Engineer: The target is a DUF4019 domain-containing protein from Pseudomonadota, possibly just one domain of it.

Target sequence: MYTHLRLIFITLFFLSGCITQADQQQEADKIINDLHQAIQQKQWDAATQLFNPDFFKTEPKKHWQQQFGLLQEKLGEITGFHIASKSKDPRFGGDFYIYIISVRHEHGFSHETVTLFKSLDDKPLAISGYQIKAQRNP

Starting nanobody, numbered sequentially along its chain: QVQLVESGGGLVQAGGSLRLSCAASGSVSIILFSGWYRQAPGKQRELVAAILFNGGINYADSVKGRFTLSRDNAKNTVYLQMNSLKPEDTAVYYCNVLAFGDYWGQGTQVTVSS

The predicted pose of the binder on its target:
């Protein structure tokens, strides 16, 4: 009885470790969805709170925000998004989650790349890189 | 696309020093991770030193206190200063940069003679 219970605990312990690592991809997906809801509703404070604060030290929040006004002038309002690809890139010091996203507008598409980083410490998963541009034809 | 050019390798006696350079060119965007890996004959490639977008620097235990990673943002260049070199440091050294793509240099040979 005790021997079977010990083996079950060891197996569950290893699976628990794997499950914890897998939850970071689901959390990254949630952040991507929250980002797009905030941008679409023009809730800029909510959007920028998803970012690592260091991101805005090199790109001020106002400049980051203004790019969406320029996109709106060119392409119209954002109406949705589609994740074209996502990947996890483990590195020394933490994991990157990299998203290539097609953003639909009333009159066209924009190409968005978002990276998130989870360090090995207890800091939360946050956006570490962002780029969006009007999509060129293939 | 990003191209990486390593330089600064060569032959040096044990206890000597070398400085590796990795210059990034092309469509350089936000750099998330840059670092140096090395591979000795018959061994797996291993991380030597890396710097993250947030400025955090990390070193392999085998090189701590001897190697220093630094960067020059104006030149899009990272440096690995290697002091107190040992024969065990003999390897091909590869620069690696993660931006929105994962880029690798061609490698530079470092040979440390006893």
């Amino acid at each position: 009885m005790y021997t079977h219970l010990r083996l079950i605990f060891i197996t569950l312990f290893f699976l628990s470790g794997c499950i914890t690592q897998a939850d970071q991809q689901q959390e990254a997906d949630k952040i991507i969805n929250d980002l797009h809801q905030a941008i679409q509703q023009k809730q800029w404070d909510a959007a920028t709170q998803l970012f690592n604060p260091d991101f805005f030290k090199t790109e001020p929040k106002k400049h980051w925000q203004q790019q969406f006004g320029l996109l709106q002038e060119k392409l119209g309002e954002i109406t949705g998004f589609h994740i074209a690809s996502k990947s996890k890139d483990p590195r020394f010091g933490g994991d990157f989650y990299i998203y290539i996203i097609s953003v639909r507008h009333e009159h066209g598409f924009s190409h968005e790349t978002v990276t998130l980083f989870k360090s090995l410490d207890d800091k939360p998963l946050a956006i570490s890189g962002y780029q969006i541009k009007a999509q060129r034809n293939p | 696309q990003v191209q990486l050019v390593e330089s600064g390798g060569g032959l040096v006696q044990a206890g000597g020093s070398l400085r590796l350079s990795c210059a990034a060119s092309g469509s350089v965007s936000i750099i998330l991770f840059s670092g140096w890996y090395r591979q000795a004959p018959g061994k797996q490639r291993e991380l030597v030193a890396a710097i993250l977008f947030n400025g955090g620097i990390n070193y392999a235990d085998s090189v701590k206190g001897r190697f220093t990673l630094s960067r020059d943002n104006a030149k899009n260049t990272v440096y690995l200063q290697m002091n107190s070199l040992k024969p065990e440091d003999t390897a091909v050294y590869y620069c690696n940069v993660l931006a929105f793509g994962d880029y690798w240099g061609q490698g530079t040979q470092v040979t440390v003679s006893s």

Where is the site?

Analyst: It spans target strands carrying R91, F96, T115, F117, S128 and Q131, plus loop residue F92 and helical F55. Every structure and outcome here is computed, not measured. Each step is compared with the reference, the best design so far.

Engineer: First, the binder gets I to V at position 30 and Y to P at 59. Which way does binding move?

Analyst: Sharply downward, as predicted. Binder I30 rests on target F55, while Y59 has no lasting contact. The variant cannot be placed reliably; proline may distort the backbone, but either mutation could be responsible.

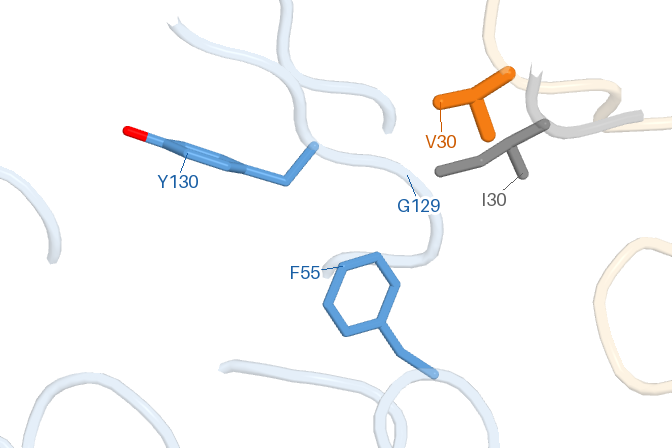
I30V near target F55, G129 and Y130, with the old side chain gray, the new orange and the target blue. Each close-up shows one of several predicted models, with close polar atoms joined by dashes; the discussion ignores those that don't recur across predictions.

Engineer: How do Y to Q at 59 and L to I at 98 rate for affinity?

Analyst: Strongly negative, most likely. Binder L98 in CDR3 lies against target D89, R91 and F96, and the variant has no dependable pose. Isoleucine's earlier branching may fit poorly, though both failures so far also replace Y59.

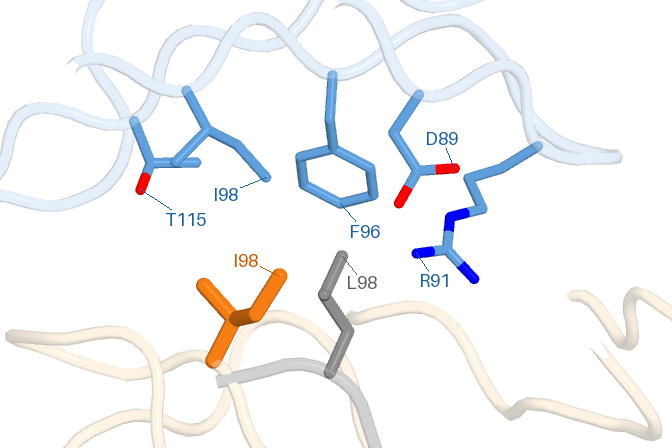
L98I beside target D89, R91 and F96.

Engineer: Does F to Y at 33 bring stronger binding?

Analyst: Yes, stronger binding is predicted, making this the reference. The CDR1 ring keeps target R91 and adds F96, while binder S29 gains a hydrogen bond to target Q131. Tyrosine plausibly suits this partly charged, partly aromatic patch.

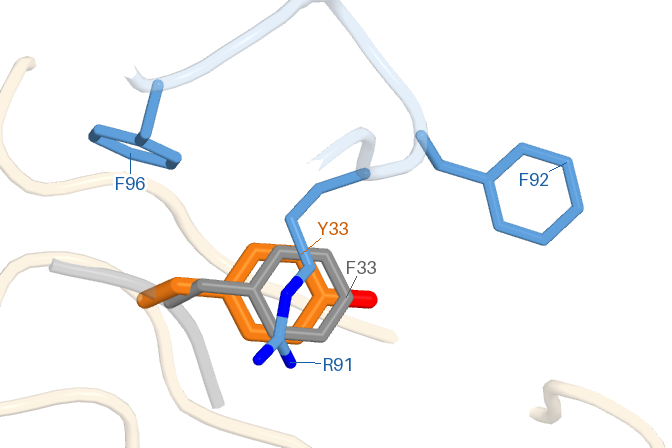
F33Y with target R91, F92 and F96.

Engineer: Do L to W at 32 and N to D at 96 do anything?

Analyst: Yes, they greatly weaken predicted binding, leaving no credible pose. Binder L32 sits against target F96, T115 and S128, where tryptophan may be too bulky. Binder N96 hydrogen-bonds to target R91; aspartate could pair with that arginine, but its own effect is unresolved.

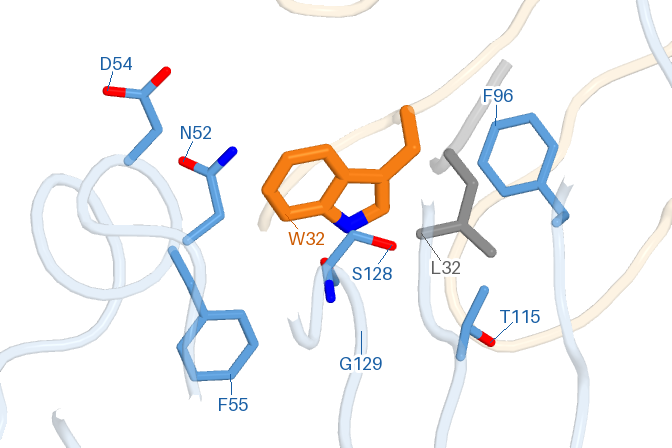
L32W among target F96, T115 and S128.

Engineer: Does L to E at 32 weaken binding?

Analyst: No, predicted binding looks unaffected. Glutamate keeps leucine's contacts and hydrogen-bonds to target T115 and S128, while binder S29 loses its bond. The new bonds may merely repay the cost of burying a charge. Leucine stays.

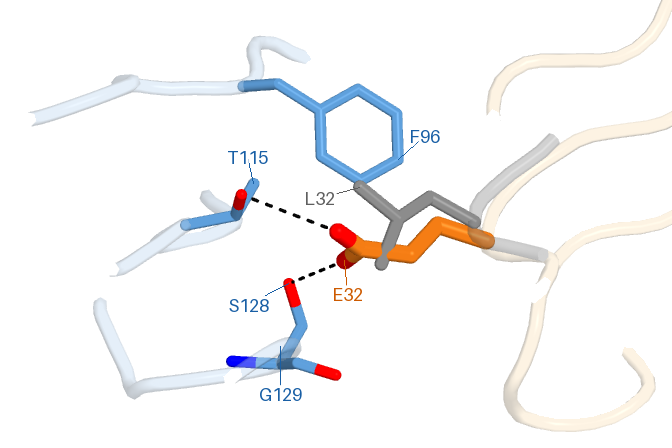
L32E beside target F96, T115 and S128.

Engineer: Do N to H at 58 and F to A at 100 impair binding?

Analyst: No, they improve predicted binding, and both carry forward. Binder position 58 keeps target F92. Alanine gives up some of phenylalanine's packing but retains target T113 and Y130, and its backbone hydrogen-bonds to T115. Binder S27 replaces S29 in bonding to target Q131, and binder I30 reaches target T58. A smaller residue may let CDR3 settle closer, but neither mutation is isolated.

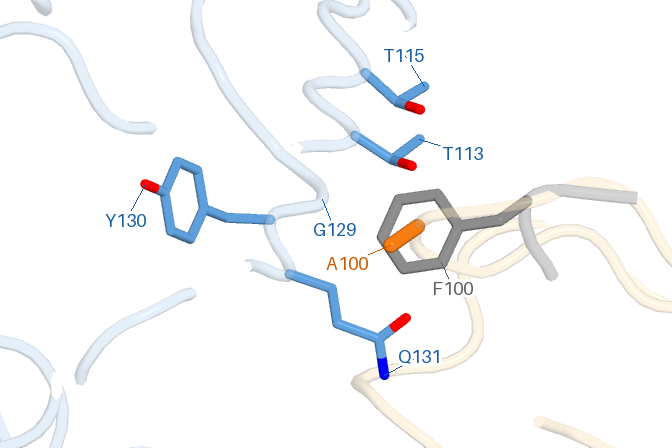
F100A against target T113, T115, Y130 and Q131.

Engineer: Which direction for Y to W at 33 with A to D at 100?

Analyst: Steeply downward in the prediction. Tryptophan keeps target R91 and F96, but aspartate only grazes target T113 and Q131, losing the T115 bond. Binder S27's bond goes too. A charge may sit poorly on this uncharged patch.

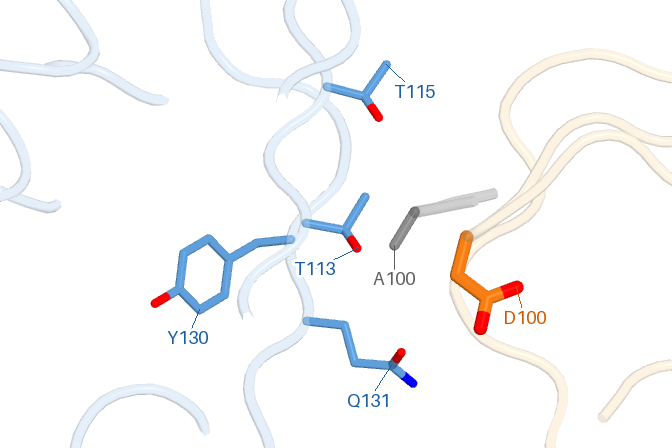
A100D near target T113, T115 and Q131.

Engineer: How would you rate Y to F at 33 with H to N at 58?

Analyst: Negative, most likely. Both reversions keep their contacts, and phenylalanine even adds target F92, but binder S27 loses its bond. This agrees with tyrosine's earlier advantage without establishing histidine's contribution.

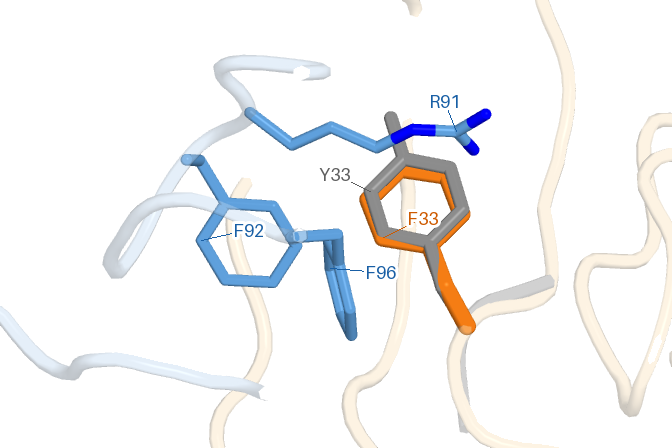
Y33F with target R91, F92 and F96.

Engineer: Do S to F at 29 and I to T at 57 strengthen binding?

Analyst: No, modelled binding weakens. Binder position 29 goes from brushing target Y130 to brushing E59, and S27's bond disappears. Position 57 stays marginal to target F92. The added ring finds little to cover.

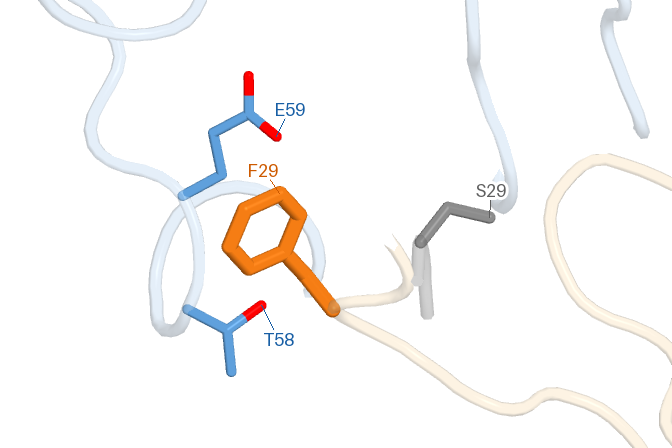
S29F near target T58 and E59, with the old binder laid onto the new pose.

Engineer: Does I to T at 57 do anything alone?

Analyst: Not really, it is predicted to be neutral, so the reference stands. Either side chain only skims target F92, which points to S29F as the previous step's problem.

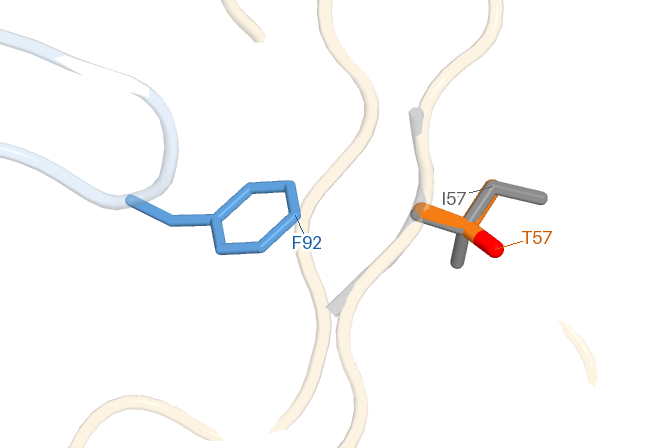
I57T near target F92.

Engineer: Do S to V at 27 and L to E at 98 weaken binding?

Analyst: Yes, severely by prediction, and no reliable pose emerges. Binder S27 bonds to target Q131 through its backbone, which valine could in principle retain. Glutamate replaces leucine's packing on target R91 and F96 with a charge near D89, a plausible but unproven cause.

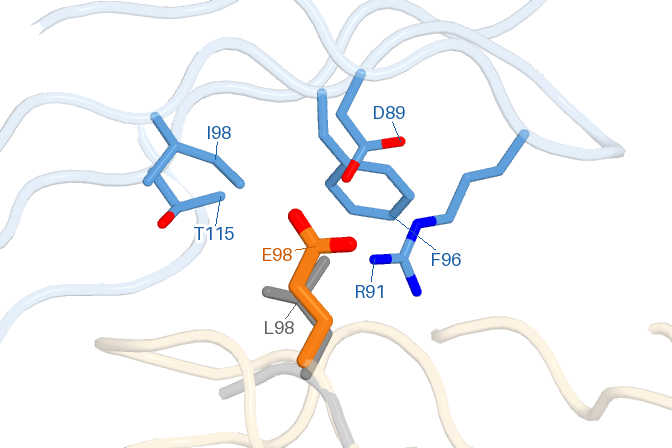
L98E near target D89, R91 and F96, with the variant laid onto the earlier design's pose.

Engineer: Do L to W at 32 and H to I at 58 impair binding?

Analyst: Yes, predicted binding is badly impaired, with no trustworthy placement. Tryptophan may crowd leucine's spot by target F96, T115 and S128, while isoleucine removes the ring resting on target F92.

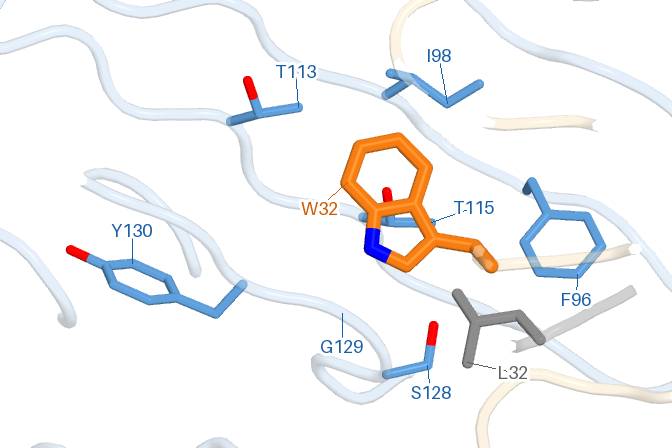
L32W amid target F96, T115 and S128.

Engineer: Where does G to P at 101 take binding?

Analyst: Downward, as computed. Glycine's faint contact with target T113 vanishes. Binder F53 gains target S128, but binder A100 loses target T113, I30 loses T58, and S27 loses its bond. Proline may restrict a bend CDR3 needs.

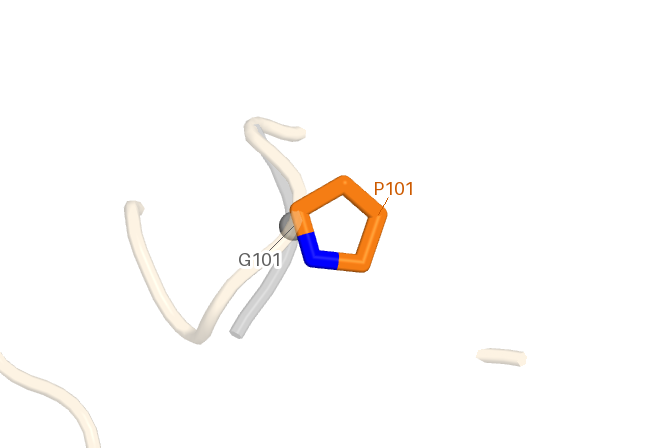
G101P, with the old binder laid onto the new pose and no target residue close enough to draw.

Engineer: What is your rating for L to W at 32 with A to H at 100?

Analyst: Negative, most likely. Tryptophan hydrogen-bonds to the target S128 backbone, and histidine keeps the T115 bond and adds one to Q131. Yet binder L52, F53 and L98 lose target F96, F117 and R91 respectively. New edge bonds apparently cannot replace central packing.

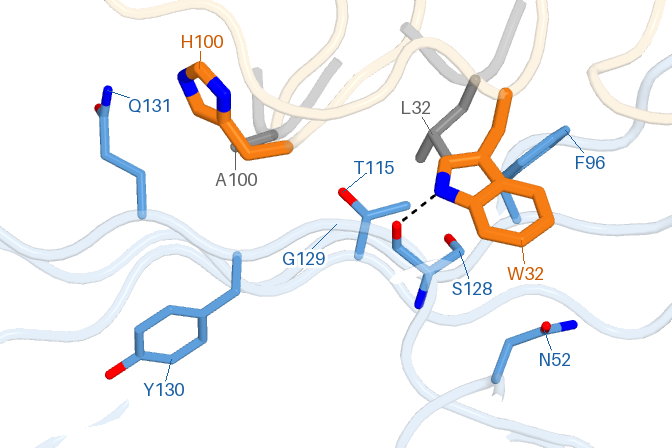
A100H and L32W with target F96, T115, S128 and Q131.

Engineer: Do S to T at 29 and G to S at 101 give stronger binding?

Analyst: No, binding is expected to weaken. Threonine grazes target Q131 instead of Y130, while serine and neighboring binder A100 both lose target T113. As with proline, replacing glycine may disturb the loop, though threonine could contribute.

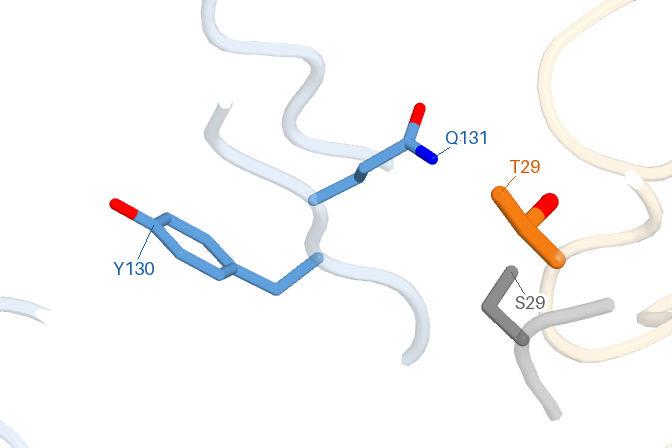
S29T near target Y130 and Q131.

Engineer: Do Y to W at 33 and A to W at 100 affect binding?

Analyst: Yes, they weaken it in the prediction. Binder W33 adds target F92, and W100 adds target Q131 while keeping the T115 bond. Binder S27's bond is lost, but the contacts otherwise offer little explanation.

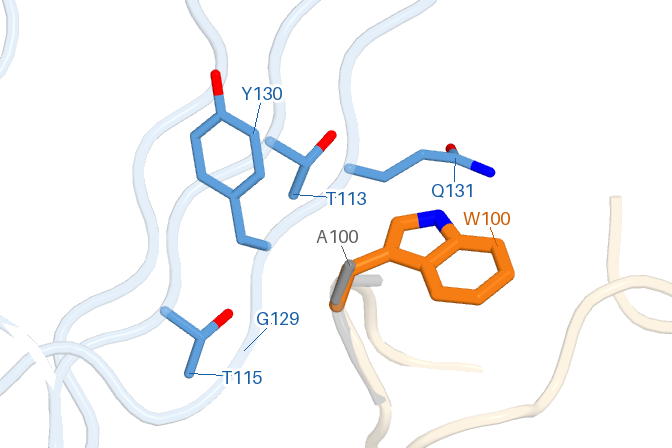
A100W against target T113, T115, Y130 and Q131.

Engineer: Do I to R at 30 and I to T at 57 weaken binding?

Analyst: No, they strengthen predicted binding, and both are kept. Arginine leaves target T58, holds F55 and hydrogen-bonds to the S128 backbone. Binder L32 gains target G129 and F53 gains S128, although S27 and A100 lose their backbone bonds. T57 remains peripheral and is neutral alone, so arginine probably deserves the credit, its long chain packing while its tip bonds.

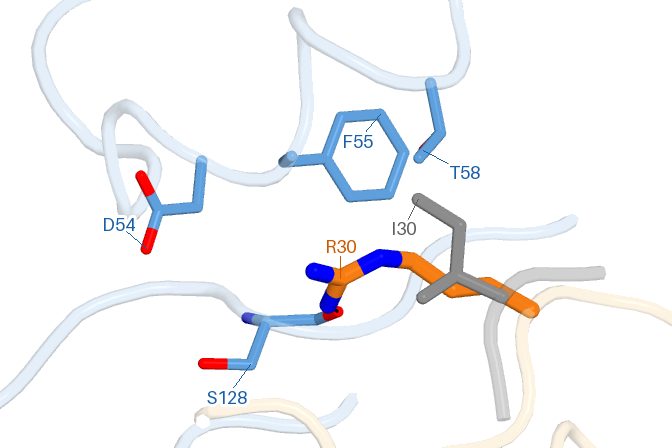
I30R among target D54, F55, T58 and S128.

Engineer: Which design is best overall?

Analyst: That one, carrying I30R, F33Y, I57T, N58H and F100A. Its predicted binding is far better than the start's, with a confidently modelled interface.

Final sequence: QVQLVESGGGLVQAGGSLRLSCAASGSVSRILYSGWYRQAPGKQRELVAAILFNGGTHYADSVKGRFTLSRDNAKNTVYLQMNSLKPEDTAVYYCNVLAAGDYWGQGTQVTVSS

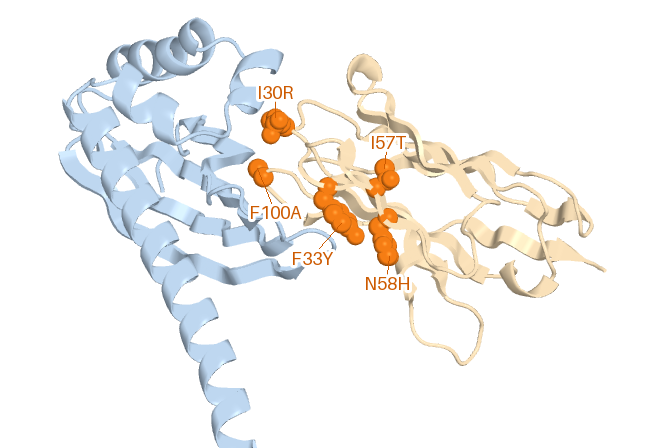
The final complex, target pale blue and binder pale orange, with side chains that differ from the start as orange spheres.

Engineer: What does this target want from a binder?

Analyst: The predictions favor covering target F92, F96 and F117 with hydrophobic and ring-bearing side chains: binder L32, Y33, L52, F53, H58 and L98. Binder N96 hydrogen-bonds to target R91, and D102 forms a salt bridge with it despite nearby target D89. Binder position 30 favors arginine, bridging target F55 and S128. Position 32 also tolerates glutamate, and 57 accepts isoleucine or threonine.

They favor keeping binder 29, 100 and 101 small, and avoiding proline at 101. Tryptophan at 32 or 33, aspartate at 100 and replacements of Y59 or L98 also fare poorly, though only ever alongside other mutations. Extra hydrogen bonds look worthwhile only when the central packing survives.